Nanobody variants against the ribosomal silencing factor RsfS

Target, RsfS from Synergistales: MSKEAQAIVKSLSDKHAEKITVMNLGETTTLADTFILATANSDVHMNTLLETTLDTLEALELPARVEGATSARWRLVDAGNLVIHIFSRQGRDYYGIERIWGDAETFVFDEEMTV

Starting nanobody: QVQLQESGGGLVQAGGSLRLSCAASGTFSFFDLIGWYRQAPGKQREWVAGITRSGSAGYADFVKGRFTISRDNAKNTVFLQMNSLKPEDTAVYYCNRVNSRTMRLDGPWGKGTQVTVSS

Modelled complex:
């Protein structure tokens, strides 16, 4: 997992994102190697997760594009090789993204990961 | 742009089978996900199954191995084989494409195809 992906995972974890999941898509494309999925418990929490993601990408000097910045269900940050998906609990399964790529190398992060 | 049209619904007894079709006109990128969704009366639309351009597929938990999604690249068509149907599967079934990198959907939802499962 890249330094950039680790930094995003840490920032999301520090803001108490649920079910942080990293999916490696790298063998099938060179345009986006990694999806990071995270779940928020409220619209305010979605805002917090989006803000910390953008702040972290800015600190890493990675250009990013936001889709759905005010969406209640799904917000997306495209940082090139790294794409971050922020979902509500209801939105996490609505498009099936995680399940459709179920054969991708996948890591789920919880509190056992100490920094 | 890709246009999608659903077909194959009908009335079937519980335990029966149906095969839904989603005909597409256009090309798909690696990040495009073609999904089957369903909406029962009084309920929100929910995801059922989805498939990528390369054939990687996923299913909602309630499917429990009863449905299989597949694609025929030569016909540019996505299928949902529905077996062991239950009355709770009664709904209008829709297909749509979402791009997992841009969040874009391919226009408005179609009319869907009605699946009715009698007990």
């Amino acid at each position: 997992m890249s330094k950039e992906a680790q930094a995003i995972v840490k920032s999301l974890s520090d803001k108490h994102a649920e079910k942080i999941t990293v999916m490696n898509l790298g063998e099938t494309t060179t345009l986006a190697d990694t999806f990071i999925l995270a779940t928020a418990n409220s619209d305010v929490h979605m805002n917090t997760l989006l803000e910390t993601t953008l702040d972290t990408l800015e600190a890493l000097e990675l250009p990013a594009r936001v889709e759905g910045a005010t969406s209640a269900r799904w917000r997306l940050v495209d940082a090139g090789n790294l794409v971050i998906h922020i979902f509500s609990r209801q939105g996490r399964d609505y498009y099936g993204i995680e399940r459709i790529w179920g054969d991708a190398e996948t890591f789920v992060f919880d509190e056992e990961m100490t920094v | 742009q890709v246009q999608l049209q659903e077909s194959g619904g009908g009335l079937v007894q519980a335990g029966g089978s149906l095969r839904l079709s989603c005909a597409a006109s256009g090309t798909f990128s690696f990040f495009d996900l073609i999904g089957w969704y369903r909406q029962a009366p009084g309920k929100q639309r929910e995801w059922v199954a989805g498939i990528t351009r390369s054939g990687s597929a996923g299913y909602a938990d309630f499917v429990k191995g009863r449905f299989t999604i597949s694609r025929d690249n030569a016909k540019n068509t996505v299928f949902l084989q529905m077996n062991s149907l239950k009355p709770e599967d009664t709904a209008v079934y829709y297909c749509n494409r979402v791009n997992s990198r841009t969040m874009r959907l391919d226009g408005p939802w179609g009319k869907g195809t009605q699946v009715t499962v009698s007990s």

The site combines a hydrophobic helical patch (target Tyr94, Tyr95, Ile97, Ile100, Trp101) with a strand surface (Phe35, Trp74, Leu76, Val83), bordered by charged Asp33, Asp78, Arg99 and Asp103. Numbering is sequential along each chain, not by an antibody scheme. All structures and binding outcomes here are computed predictions, and none is an experimental measurement.

1. F30Y with M103G comes out far behind the starting design in the prediction. In CDR3, binder Met103 lies across target Glu67, Gly68, Trp74, Arg75 and Leu76, whereas glycine only grazes Glu67 and Leu76. In CDR1, Tyr30 keeps target Trp101 but trades Thr28 and Thr29 for Glu27. Losing the methionine's broad packing is a likely cost, though neither swap is isolated.

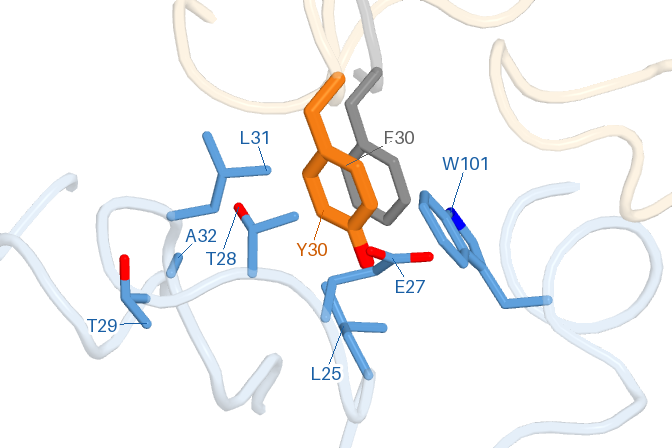
F30Y near target Glu27, Thr28 and Trp101, with the old side chain gray, the new one orange and target residues blue. Only one of the repeated predictions is pictured each time, with dashes for its possible hydrogen bonds; the description keeps to bonds found in a majority of the models.

2. Y59I with R101E falls behind in the prediction. Binder Arg101 forms a salt bridge with target Asp78 and hydrogen bonds to the Leu31 and Gly80 backbones. Glutamate loses these, plausibly repelled by the acidic surface. In CDR2, Ile59 lacks the backbone hydrogen bond that Tyr59 makes to target Arg99, so both swaps may contribute.

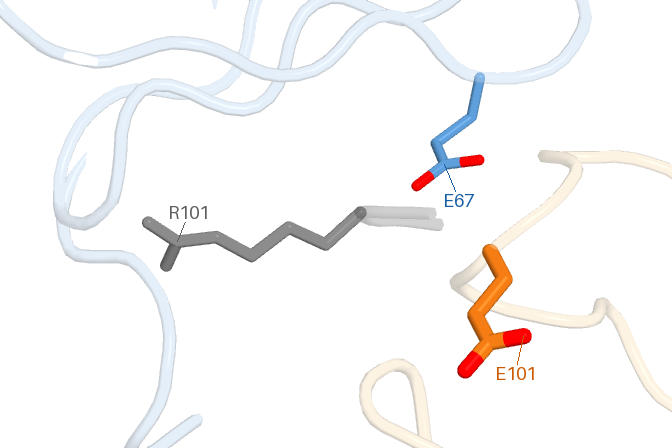
R101E near target Glu67, with the old binder laid onto the new pose.

3. F30E with G50V lands far behind, with no reliable binding pose predicted. Glutamate puts a charge where binder Phe30 rests on target Trp101, and valine adds bulk where CDR2's Gly50 skims target Ile100. Either could disturb the fit.

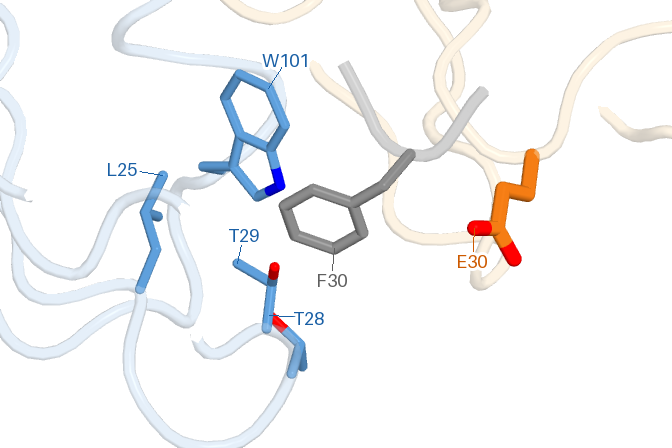
F30E near target Thr28, Thr29 and Trp101, with the variant overlaid on the earlier pose.

4. L105E comes out ahead in the prediction and becomes the working design. Leucine and glutamate at this CDR3 position both just brush target Tyr95, while binder Trp47 and Val98 stop packing against that ring. The contacts do not explain the gain.

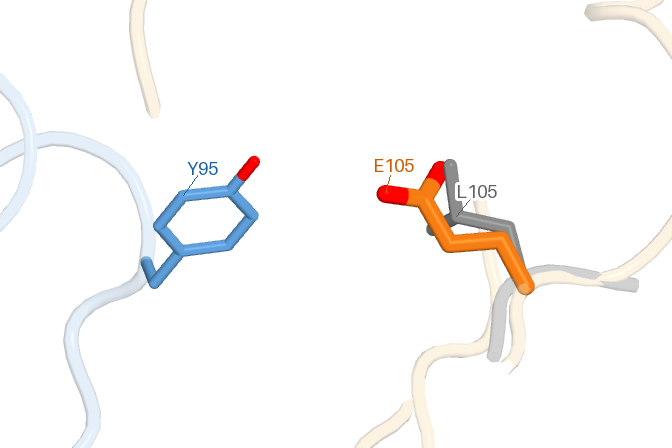
L105E beside target Tyr95.

5. L33P drops far behind the working design, and the prediction finds no dependable pose. Binder Leu33, in CDR1, nestles against target Ile97, Ile100 and Trp101. Proline has less reach and no backbone NH, so it probably compromises both this hydrophobic packing and the local backbone shape.

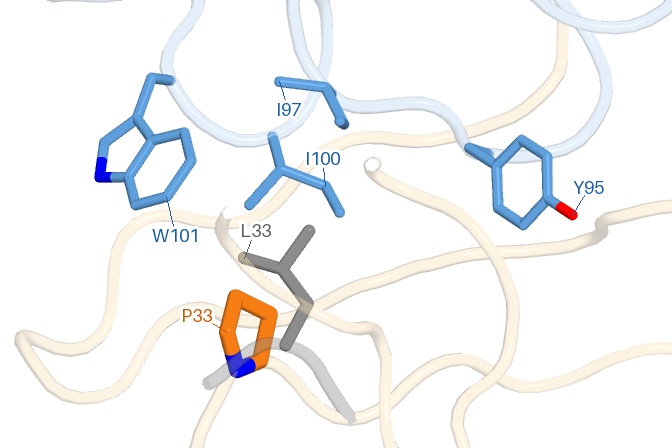
L33P near target Ile97, Ile100 and Trp101, with the variant overlaid on the earlier pose.

6. S100P with M103G also finishes far behind, its predicted placement uncertain. Binder Ser100 sits against target Phe35 and Trp101. Proline there could constrain CDR3 just as glycine removes the methionine covering target Trp74 and Leu76. M103G has now appeared in two large setbacks, but never alone.

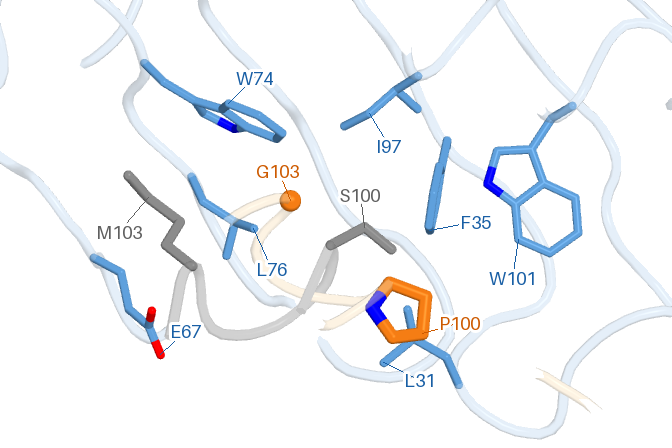
S100P and M103G among target Phe35, Trp74, Leu76 and Trp101.

7. G58D with N99L leaves the variant far behind and without a trustworthy predicted pose. Binder Gly58 only skims target Arg99 and Ile100, and binder Asn99 hardly meets target Trp74. Such light contacts explain little; crowding or altered loop shape is possible.

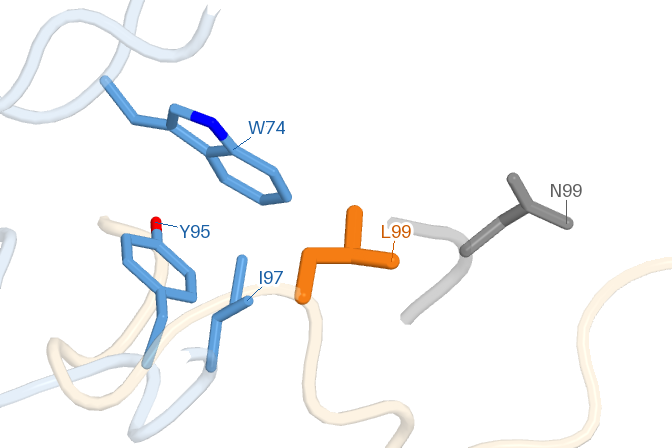
N99L near target Trp74, Tyr95 and Ile97, with the variant overlaid on the earlier pose.

8. F31A with N99V comes out far behind, again with no settled pose in the prediction. Alanine removes the CDR1 ring that lies against target Asp33 and Phe35, likely leaving a gap. Valine is another hydrophobic replacement for binder Asn99 and may share the cost.

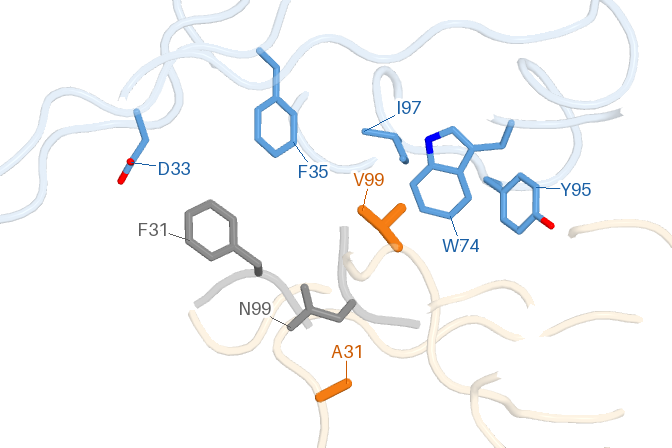
F31A and N99V near target Asp33, Phe35 and Trp74, with the variant overlaid on the earlier pose.

9. S56R with R101V trails far behind, and its predicted pose is unreliable. In the working design, binder Arg101 pairs with target Asp33 and Asp78, lies against Val83 and hydrogen bonds to the Gly80 backbone. Valine offers neither the charge nor the reach. Arginine may also be too bulky to replace CDR2's Ser56, which hydrogen bonds to the backbone of target Ile100.

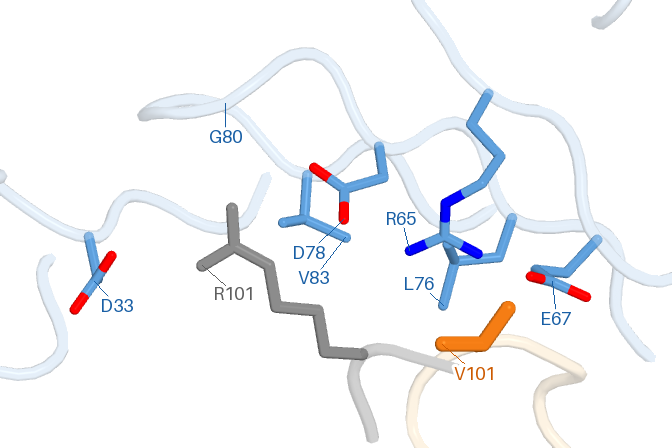
R101V near target Asp33, Asp78, Gly80 and Val83, with the variant overlaid on the earlier pose.

10. G50L with S56D ends far behind, with no convincing complex predicted. Both binder positions face target Ile100. Leucine may crowd the space that glycine leaves, and aspartate cannot donate a side-chain hydrogen bond as serine can.

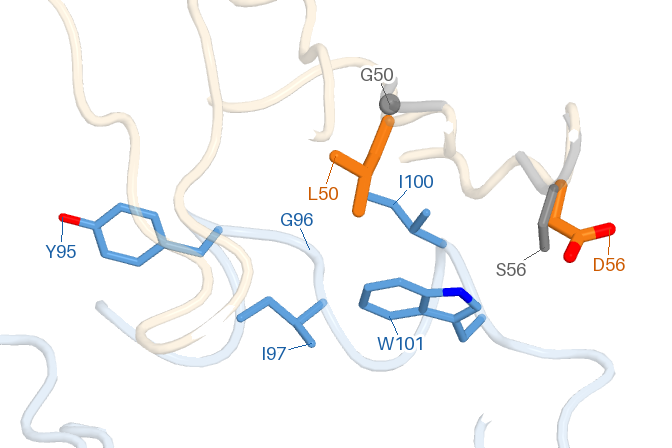
S56D and G50L near target Ile100 and Trp101, with the variant overlaid on the earlier pose.

11. T52S with S54R moves ahead in the prediction, and both CDR2 swaps join the working design. Binder Ser54 has no persistent target contact, but arginine reaches across to lie on target Trp101, hydrogen bond to the Leu25 backbone and form a salt bridge with Asp103. Binder Ser52 retains threonine's contact with Trp101, and Ser56 now also meets target Asp103. Arginine's long, positively tipped chain seems well suited to an aromatic ring beside an acid, although the pairing leaves its share unproven.

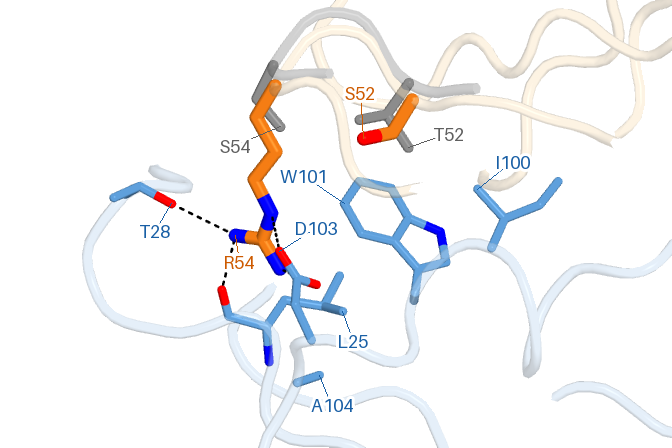
S54R and T52S near target Leu25, Trp101 and Asp103.

12. F31Y with G107E comes out ahead in the prediction, and the working design takes both. Binder Tyr31 keeps a ring against target Phe35 and shifts from Leu31 and Ala32 to Asp33, with which it hydrogen bonds. Binder Arg101 regains its salt bridge to that aspartate, and Phe30 regains contact with target Leu25. CDR3 position 107 has no lasting target contact before or after. The added hydroxyl is a plausible source of the gain, but an indirect effect of Glu107 remains possible.

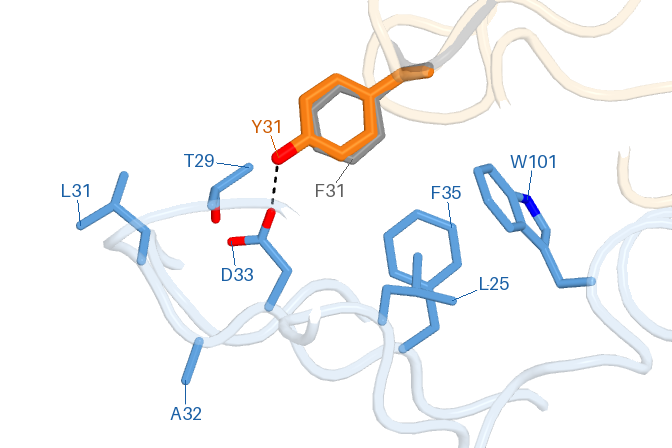
F31Y near target Leu31, Ala32, Asp33 and Phe35.

13. S52W with G58R falls far behind, and the prediction cannot place the nanobody reliably. Two small binder residues, Ser52 against target Trp101 and Gly58 beside target Arg99 and Ile100, become very large. Crowding is likely, perhaps compounded by repulsion between the arginines.

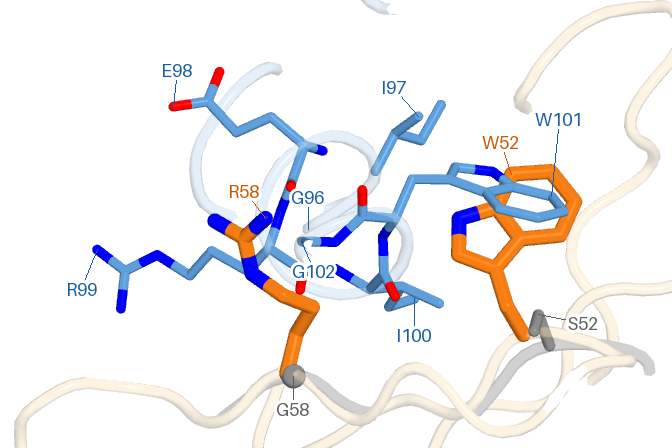
G58R and S52W near target Arg99, Ile100 and Trp101, with the variant overlaid on the earlier pose.

14. S56N with Y59E comes out far behind in the prediction. Binder Asn56 touches target Ile100 and Trp101 and hydrogen bonds to Asp103, but serine's bond to the Ile100 backbone disappears, as does binder Arg54's salt bridge. Binder Glu59 barely reaches target Arg99 despite its complementary charge, losing the backbone hydrogen bond as isoleucine did.

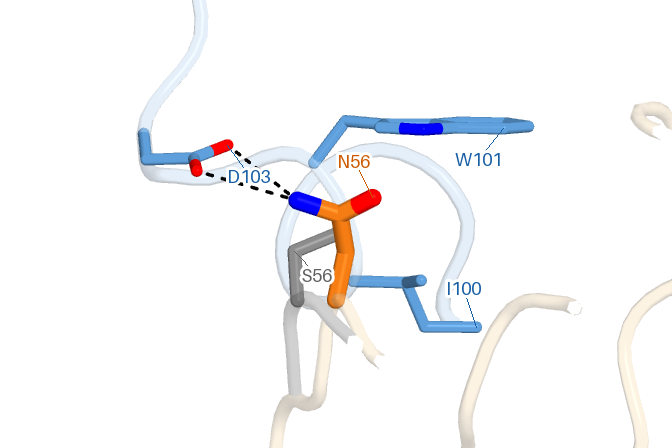
S56N, from the paired swap, near target Ile100, Trp101 and Asp103.

15. S56N alone is behind in the prediction, by a smaller margin. Asparagine again exchanges the bond to target Ile100 for one to Asp103, and binder Arg54 again loses its salt bridge, suggesting competition for that aspartate. The comparison implies that Y59E adds its own penalty in the preceding variant.

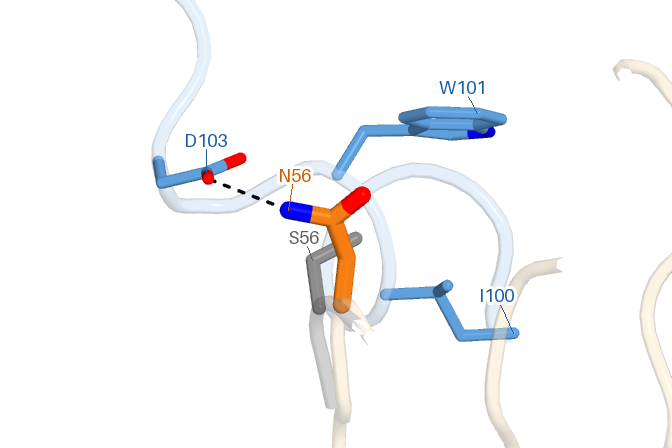
S56N near target Ile100, Trp101 and Asp103.

16. F30M with L33I slips behind in the prediction. Binder Phe30 packs against target Leu25 and Trp101, while methionine only brushes Thr29 and Trp101. Binder Ile33 keeps target Ile100 and Trp101 but loses Ile97. Both swaps stay hydrophobic, which suggests that shape matters too.

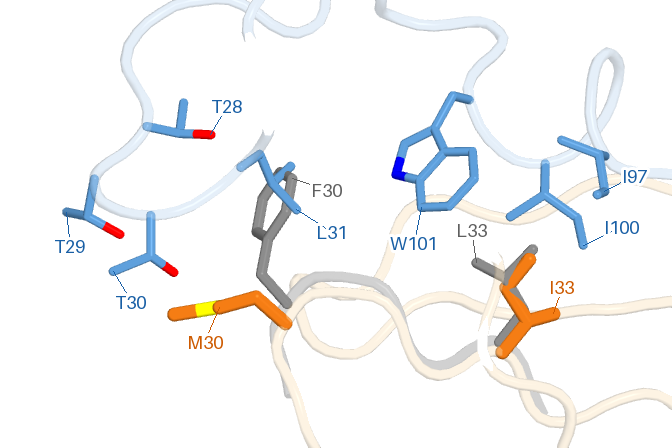
L33I and F30M near target Thr29, Ile97, Ile100 and Trp101.

The best design is variant 12, carrying F31Y, T52S, S54R, L105E and G107E. It comes out far ahead of the start in the prediction, with a confidently modelled interface in which binder Glu105 now hydrogen bonds to target Tyr95.

Final nanobody: QVQLQESGGGLVQAGGSLRLSCAASGTFSFYDLIGWYRQAPGKQREWVAGISRRGSAGYADFVKGRFTISRDNAKNTVFLQMNSLKPEDTAVYYCNRVNSRTMREDEPWGKGTQVTVSS

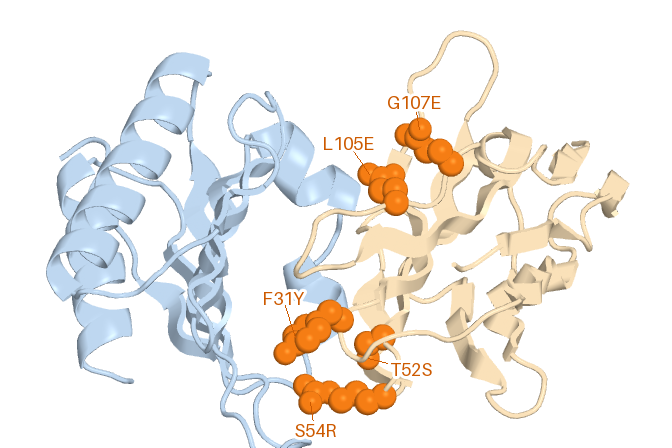
The final complex, with the target pale blue, the binder pale orange and side chains that differ from the start as orange spheres.

Against this target, the predictions favor close hydrophobic packing ringed by specific polar contacts, though most evidence comes from paired swaps. Binder Phe30 and Leu33 cover the patch around target Trp101, and Met103 covers Trp74 and Leu76. Binder Tyr31 supplies a ring for target Phe35 and a hydroxyl for Asp33. The acidic edges suit arginines: binder Arg101 for target Asp33 and Asp78, and binder Arg54 for target Asp103. Binder Ser56 and Tyr59 preserve hydrogen bonds to the target's Ile100 backbone and Arg99, respectively, and glutamate is favored over leucine at binder 105. Framework Tyr37, Arg45 and Trp47 rest on target Tyr94, and Asp61 pairs with target Arg99, but these go untested.

The predictions argue most directly against binder Pro33 and Asn56. Paired swaps also caution against bulk at binder positions 50, 52 and 58, hydrophobic replacements for Asn99, proline at 100, removing the side-chain reach at 31 or 103, and losing the positive charge at 101.